# Engineering a nanobody against an XRE family transcriptional regulator

The target was an XRE family transcriptional regulator from Alphaproteobacteria.

Target sequence: MSRASSIKAAANGRKSRIAPVDFTLFALFLEARRIHRGKSPTRVAKEADVEVDAVFRAARGRDPGLDEFLALCAWIGEEPALFLKKEVRHGQARCL

Starting nanobody, numbered sequentially along the chain: ELQLVESGGGLVQAGGSLTVSCAASGDISGITLLGWSRQAPGKERELVAEIRGSGITNYADTVKGRFTISRDNAKNTLYLQMNSLKPEDTAMYYCAAVQYVDGRFRAHWGQGTQVTVSG

Structure prediction before any mutation:
């Protein structure tokens, strides 16, 4: 799969097939899991072995950094693929 | 299944105020987090505000002091009161919910309500 054939994919992503991360969805899952586990952002940072600023960036829907994203996915307990934008993959951006 | 429907969007002049609403219906059990996000033309969707079951709120830096998130549990309705509106607040506003079901989180979005700030 090579290339996306849609007008948007042809914009034109023939050079890259890796969908960007949906950091809004990621932030929602991170915050929901943190609240569910009763953990502060500082405690999340310690448990995931990332800087607390990365946790704050992620919680606000910003890119925390690749290594930090992967570590936080592990902390959340979800595969990174869950958070990829679905338009590029011809799928939904949300998990139902 | 959980359904979210936004309303209250419209055209408003810069400096004005507007409240958007999100009605939740269907299976509302297990909602862990409610919030608002927005997407302006040509931009990424961004988080605006969140409210937890405890009532604790969180806001994006760009809206702090101007926007207030609240909920009415009796009506299962989420609100976003927007004051001191700026043209850069123009966006489609989406209600979001994160639900915990069967050991997993599920995210839900509504269809959005358009807010347009002129000036």
């Amino acid at each position: 799969m090579s290339r996306a054939s849609s007008i948007k994919a042809a914009a034109n992503g023939r050079k890259s097939r890796i969908a960007p991360v949906d950091f809004t969805l990621f932030a929602l899952f991170l915050e929901a899991r943190r609240i569910h586990r009763g953990k502060s952002p500082t405690r999340v940072a310690k448990e995931a072995d990332v800087e607390v600023d990365a946790v704050f960036r992620a919680a606000r829907g910003r890119d925390p950094g690749l290594d930090e994203f992967l570590a936080l996915c592990a902390w959340i307990g979800e595969e990174p693929a869950l958070f990829l934008k679905k338009e590029v993959r011809h799928g939904q951006a949300r998990c139902l | 299944e959980l359904q979210l429907v936004e309303s209250g969007g419209g055209l408003v002049q810069a400096g004005g105020s507007l409240t958007v609403s999100c009605a939740a219906s269907g299976d509302i059990s297990g909602i862990t987090l409610l919030g608002w996000s927005r997407q302006a033309p040509g931009k990424e969707r961004e988080l605006v505000a969140e409210i937890r079951g405890s009532g604790i709120t969180n806001y994006a830096d760009t809206v702090k002091g101007r926007f207030t998130i609240s909920r009415d549990n009796a009506k299962n309705t989420l609100y976003l009161q927007m004051n001191s509106l700026k043209p850069e607040d123009t966006a489609m506003y989406y209600c979001a919910a994160v639900q915990y079901v069967d050991g997993r989180f599920r995210a839900h979005w509504g269809q959005g309500t358009q807010v347009t700030v002129s000036g």

Every structure and binding outcome described here was predicted by computation, and none was measured.

## Step 1: T32I and S54D

Together, T32I in CDR1 and S54D in CDR2 were predicted to boost binding. The binder's Thr32 had rested against the target's Ala32 and Ile35, and Ile32 kept both partners while presenting an entirely nonpolar side chain. Position 54 made no lasting target contact as either serine or aspartate. A better hydrophobic match at position 32 was therefore plausible, although neither change was tested alone. The double variant became the template, the design on which further changes were made.

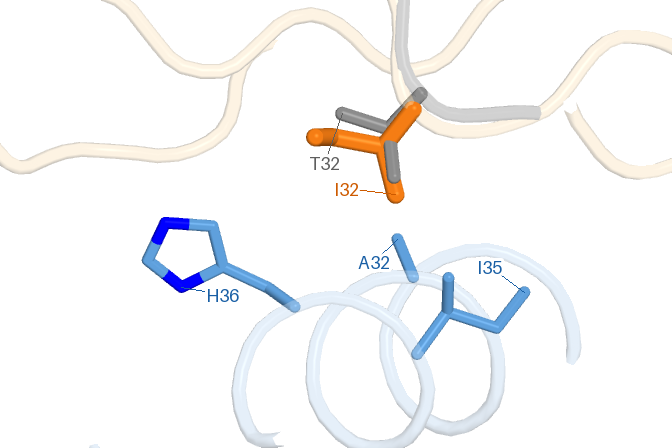
T32I is shown with the old side chain in gray, the new one in orange, and target residues Ala32, Ile35 and His36 in blue. Here and below, any dashes link polar atoms that lie close in one sampled model; the text counts only contacts that most of the models share.

## Step 2: L33Q

The CDR1 change L33Q was predicted to diminish binding sharply. The binder's Leu33 had lain against the target's Leu28, whereas the glutamine variant could not be placed reliably on the target. An amide needs hydrogen-bonding partners that a leucine side chain cannot supply, so glutamine probably suited this nonpolar setting poorly. The template kept Leu33.

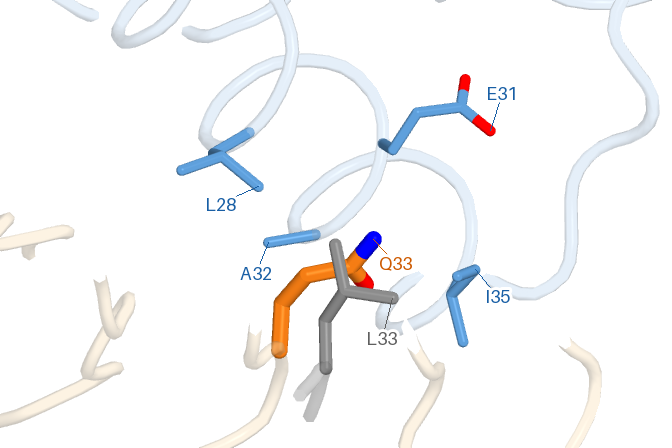
L33Q is shown beside target residues Leu28, Glu31, Ala32 and Ile35.

## Step 3: G53S and I56R

Introducing G53S and I56R into CDR2 left predicted binding essentially unchanged. Neither position engaged the target consistently before or after substitution. That may explain why even a new positive charge mattered so little, since a side chain outside the interface can remain surrounded by water. Neither change was carried forward.

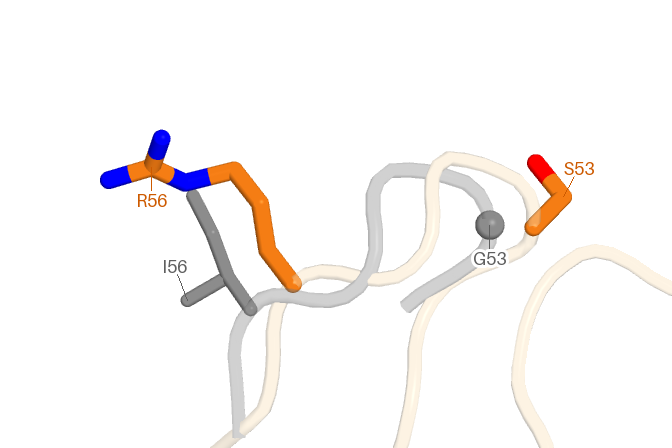
G53S and I56R are shown, with no target residue near enough to be drawn.

## Step 4: A96W

At the base of CDR3, A96W was predicted to boost binding. The methyl group of Ala96 had only grazed the target's Leu28, but the much larger indole ring packed against it, probably filling space that alanine had left empty. Elsewhere, the binder's Leu33 gained contact with target Ile35, and framework Trp109 with target Leu25. This variant became the template.

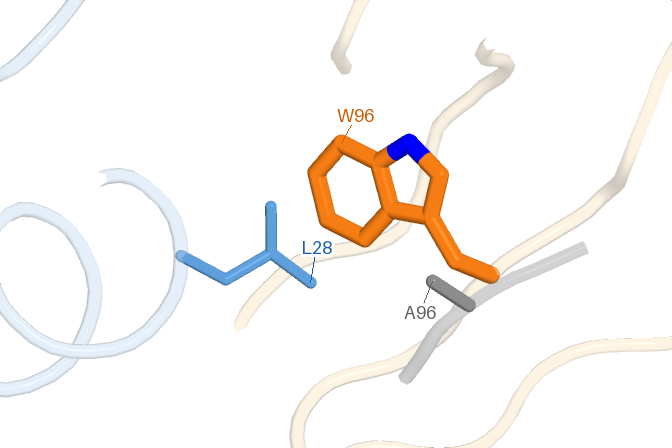
A96W is shown next to the target's Leu28.

## Step 5: L33V

L33V was predicted to diminish binding greatly. In the template, this CDR1 leucine touched the target's Ile35, and valine touched both Ile35 and Ala32, so the contacts alone did not explain the loss. Valine is shorter and branches closer to the backbone, which suggested that the shape of leucine mattered as well as its hydrophobicity. The change was discarded.

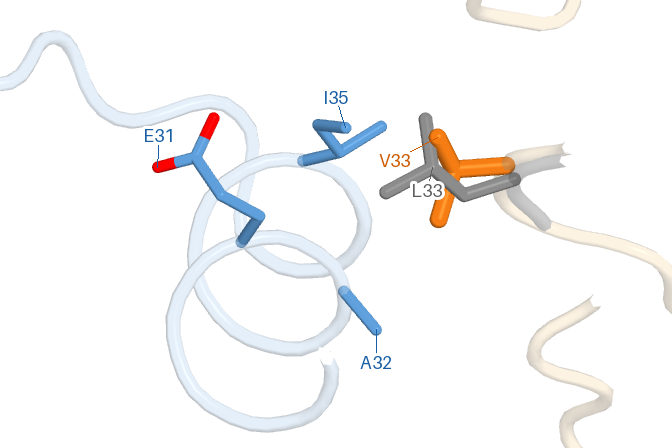
L33V is shown with target residues Glu31, Ala32 and Ile35.

## Step 6: R52L and V98P

Combining R52L in CDR2 with V98P in CDR3 was predicted to diminish binding severely. The binder's Arg52 had leaned on target Ile35, near the like charge of target Arg34. The variant adopted a different pose, with Leu52 against target Phe29, while Pro98 retained valine's contacts with target Leu28 and Ala32. Proline restricts the backbone and lacks an amide hydrogen, so it may have distorted CDR3, but its effect could not be separated from that of Leu52. The template was retained.

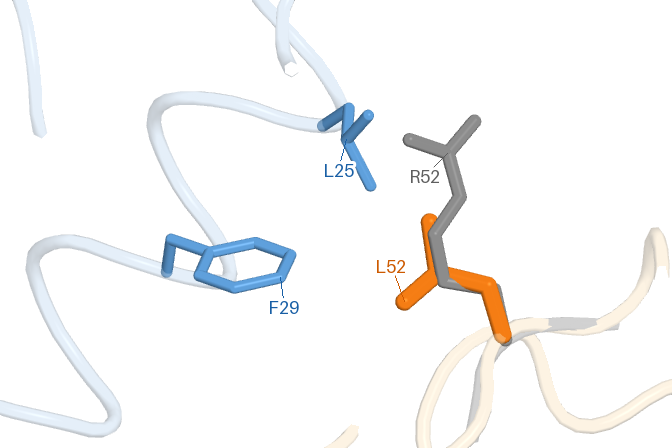
R52L is shown near target residues Leu25 and Phe29, with the old binder superimposed on the new pose.

## Step 7: F105H

In CDR3, F105H was predicted to diminish binding markedly. The binder's Phe105 had nestled among the target's Phe29, Ala32, Arg33 and His36. Histidine kept all of these but His36, and the binder's Ile32 also lost touch with target Ile35. The more polar imidazole ring was probably a poor partner for the hydrophobic surface of Phe29 and Ala32. The change was not adopted.

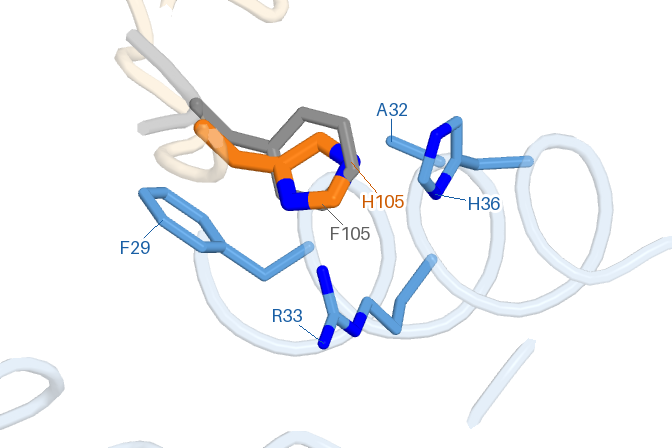
F105H is shown among target residues Phe29, Ala32, Arg33 and His36.

## Step 8: R52V and F105V

The pair R52V and F105V was predicted to diminish binding steeply. No dependable complex emerged, so the new contacts were unknown. Short, branched side chains had replaced both the CDR2 arginine that reached target Ile35 and the CDR3 ring that lay across the target's helix from Phe29 to His36. Either substitution could have disrupted packing, and both were dropped.

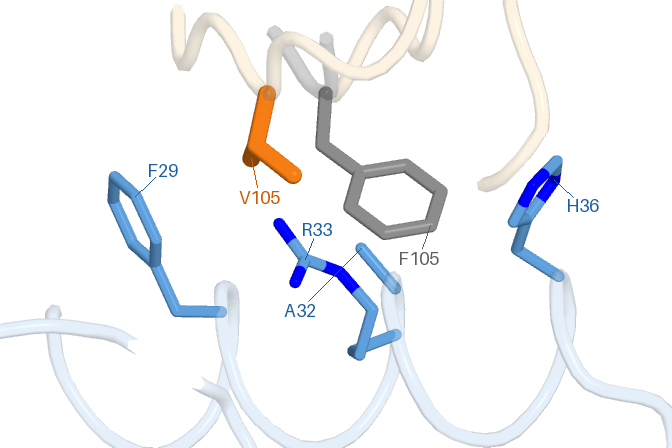
F105V, one change of the pair, is shown with target residues Phe29, Ala32, Arg33 and His36.

## Step 9: L33V and R104Y

Made together, L33V in CDR1 and R104Y in CDR3 were predicted to diminish binding greatly. In the template, Leu33 contacted target Ile35 and Arg104 only brushed target Glu78, while the variant's placement was uncertain. Because L33V alone had caused a large loss in step 5, it could account for this result. Tyr104 evidently failed to compensate, and the template stayed as it was.

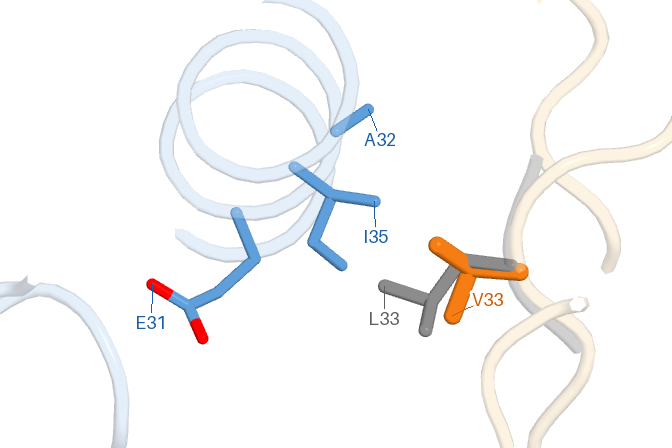
L33V is shown near target residues Glu31, Ala32 and Ile35, with the variant overlaid on the template's pose.

## Step 10: V98L

Lengthening a CDR3 side chain with V98L was predicted to diminish binding. Val98 had sat against the target's Leu28 and Ala32, and leucine reached Phe29 as well. However, the binder's framework Leu47 lost its contact with target Arg60. The extra carbon may have crowded a site that valine already filled, shifting the binder enough to loosen another part of the interface. Val98 was kept.

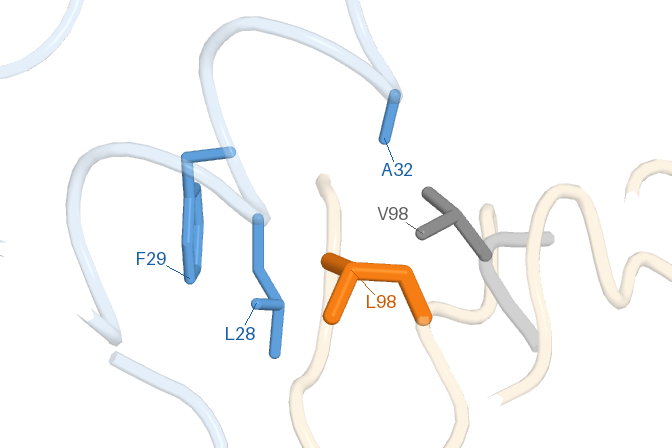
V98L is shown against target residues Leu28, Phe29 and Ala32.

## Step 11: F105V

On its own, F105V was predicted to diminish binding severely. Phenylalanine had covered the target's Phe29, Ala32, Arg33 and His36, but with valine the nanobody had no well-defined position on the target. Although nonpolar, valine was probably too short, or branched too near the backbone, to fit this patch. This change, which was rejected, was thus sufficient to produce a loss like that in step 8.

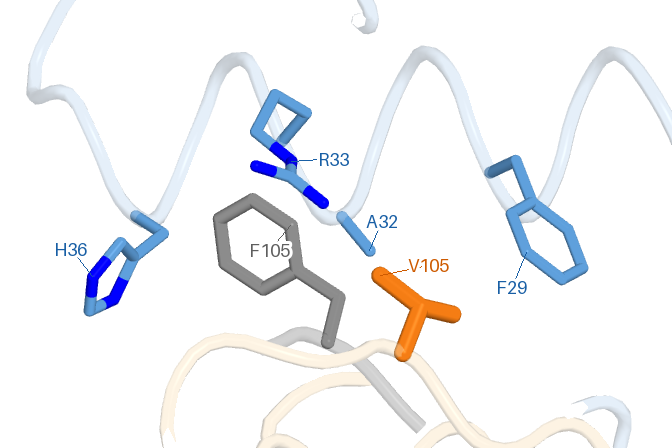
F105V is shown facing target residues Phe29, Ala32, Arg33 and His36.

## Step 12: R52F

The CDR2 change R52F was predicted to diminish binding sharply. Arginine had touched the target's Ile35 while lying near its positively charged Arg34. Phenylalanine removed that possible repulsion, yet gave no trustworthy model of the complex. A rigid, hydrophobic ring may have been harder to accommodate beside charged target residues than a flexible, polar side chain. The template retained Arg52.

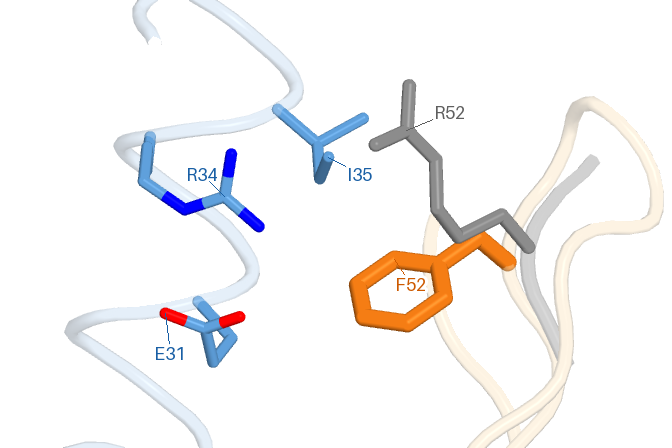
R52F is shown alongside target residues Glu31, Arg34 and Ile35.

## Step 13: W96L

W96L, at the start of CDR3, was predicted to diminish binding. Leucine still met the target's Leu28, as tryptophan had, but the contact between binder Leu47 and target Arg60 disappeared. Taken with step 4, this suggested that simply reaching Leu28 was not enough, and that the broad indole ring helped to seat the nanobody. Trp96 remained in place.

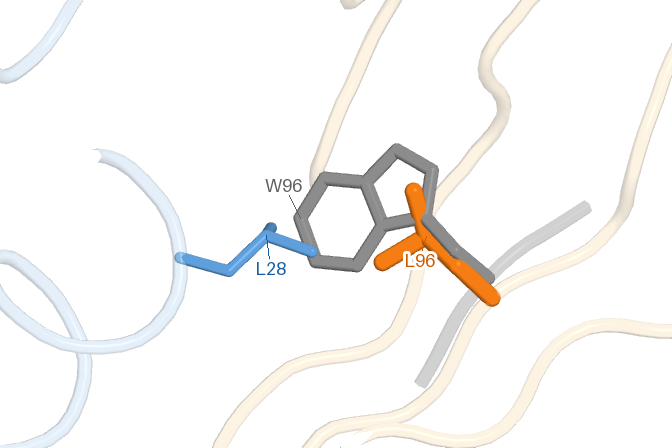
W96L is shown beside the target's Leu28.

## Step 14: I32V

Predicted binding held roughly steady with I32V in CDR1. Valine preserved isoleucine's packing against the target's Ala32 and Ile35. Both side chains are nonpolar and branched at the beta carbon, so the additional carbon of isoleucine apparently contributed little. With no clear gain, the template kept Ile32.

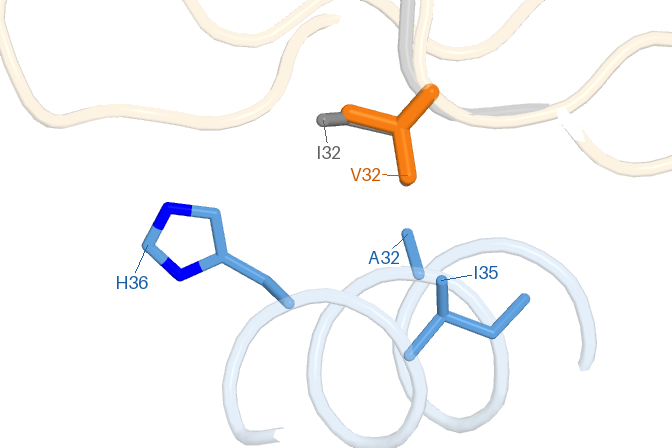
I32V is shown with target residues Ala32, Ile35 and His36.

## Step 15: F105L

The CDR3 change F105L was predicted to boost binding. Leucine maintained the contacts with target Phe29, Ala32 and Arg33 but gave up His36, while the binder's Leu33 gained contact with target Glu31. Neither an aromatic ring nor contact with His36 was therefore required at position 105. Leucine probably succeeded because it was less polar than histidine, longer than valine and more adaptable than phenylalanine. This variant became the template.

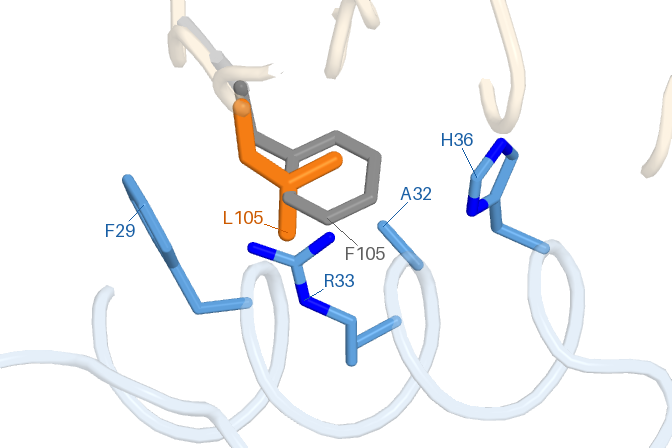
F105L is shown amid target residues Phe29, Ala32, Arg33 and His36.

## Step 16: V98W

Placing tryptophan in CDR3 through V98W was predicted to diminish binding drastically. Valine had fitted against the target's Leu28 and Ala32, whereas no convincing arrangement was found for the variant. The penalty at this position grew from leucine to tryptophan, as would be expected of a site with little spare room. The change was discarded.

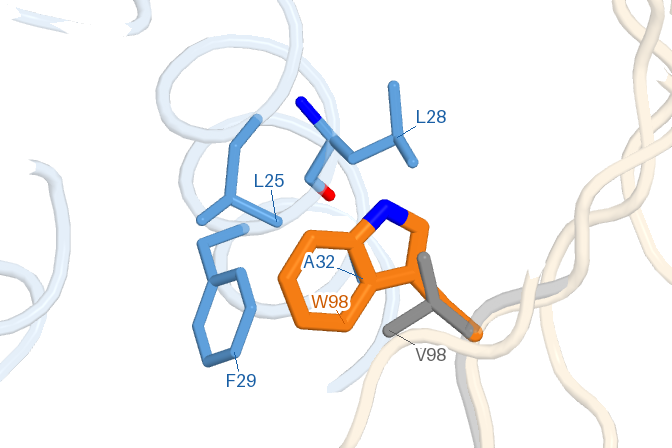
V98W is shown near target residues Leu25, Leu28, Phe29 and Ala32, with the variant superimposed on the template's pose.

## Step 17: R52S

R52S in CDR2 made little difference to predicted binding. Serine removed the like charge near target Arg34 but only skimmed target Ile35, and framework Arg45 lost its salt bridge to target Asp22. These effects may have offset one another. Arginine thus appeared dispensable when its replacement was small and polar, but the change offered no advantage and was not kept.

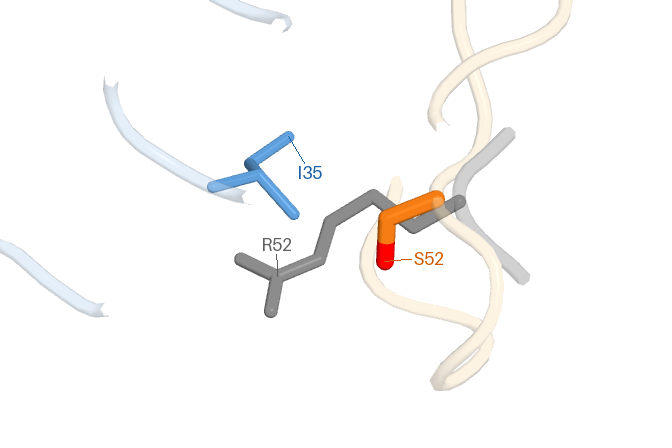
R52S is shown next to the target's Ile35.

## Step 18: L105V and A107P

Two CDR3 changes, L105V and A107P, were jointly predicted to diminish binding greatly. Val105 kept target Phe29 and Ala32 but no longer reached Arg33. Ala107 had lightly touched target Leu25, Leu28 and Phe29, and proline pressed against Leu25 and Phe29.

Elsewhere, the binder's Leu47 gained target Leu28, and its Tyr100 packed against and hydrogen-bonded to target Arg33. In exchange, binder Ile32, Leu33 and Val98 lost target Ile35, Glu31 and Ala32, respectively. Step 11 made Val105 a likely contributor, although proline may also have reshaped the loop. Neither change was adopted.

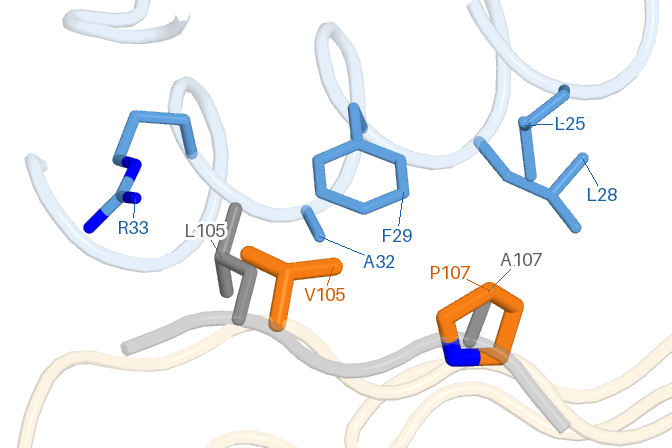
L105V and A107P are shown with target residues Leu25, Leu28, Phe29, Ala32 and Arg33.

## The final design

The best design was the template established in step 15. It carried T32I, S54D, A96W and F105L, which together were predicted to boost binding greatly over the starting nanobody.

Final sequence: ELQLVESGGGLVQAGGSLTVSCAASGDISGIILLGWSRQAPGKERELVAEIRGDGITNYADTVKGRFTISRDNAKNTLYLQMNSLKPEDTAMYYCWAVQYVDGRLRAHWGQGTQVTVSG

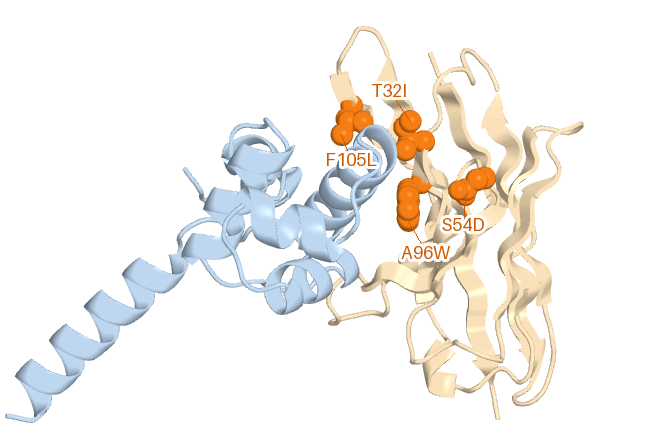
The final complex is shown with the target in pale blue, the binder in pale orange, and side chains that differ from the start as orange spheres.

## What this target wants from a binder

The predictions favored nonpolar side chains of well-matched size along the target's helical surface at Leu28, Phe29, Ala32 and Ile35. In CDR3, this meant a broad tryptophan at position 96 against Leu28, a compact valine at 98 against Leu28 and Ala32, and a leucine at 105 against Phe29, Ala32 and Arg33. In CDR1, they favored leucine at 33 and accepted either isoleucine or valine at 32, with both positions meeting target Ile35.

Around this core, the binder's Tyr100 contacted target His36. Framework Arg45, Leu47 and Trp109 gathered around target Thr24, and Arg45 also formed a salt bridge with target Asp22. These positions were never varied, so their preferences remained unknown.

The predictions argued against glutamine or valine at binder position 33, smaller residues at 96, larger ones at 98, histidine or valine at 105, and phenylalanine at 52, where arginine and serine served about equally. Added contacts or greater hydrophobicity did not reliably boost predicted binding, which appeared to depend more on how well each side chain fitted its site.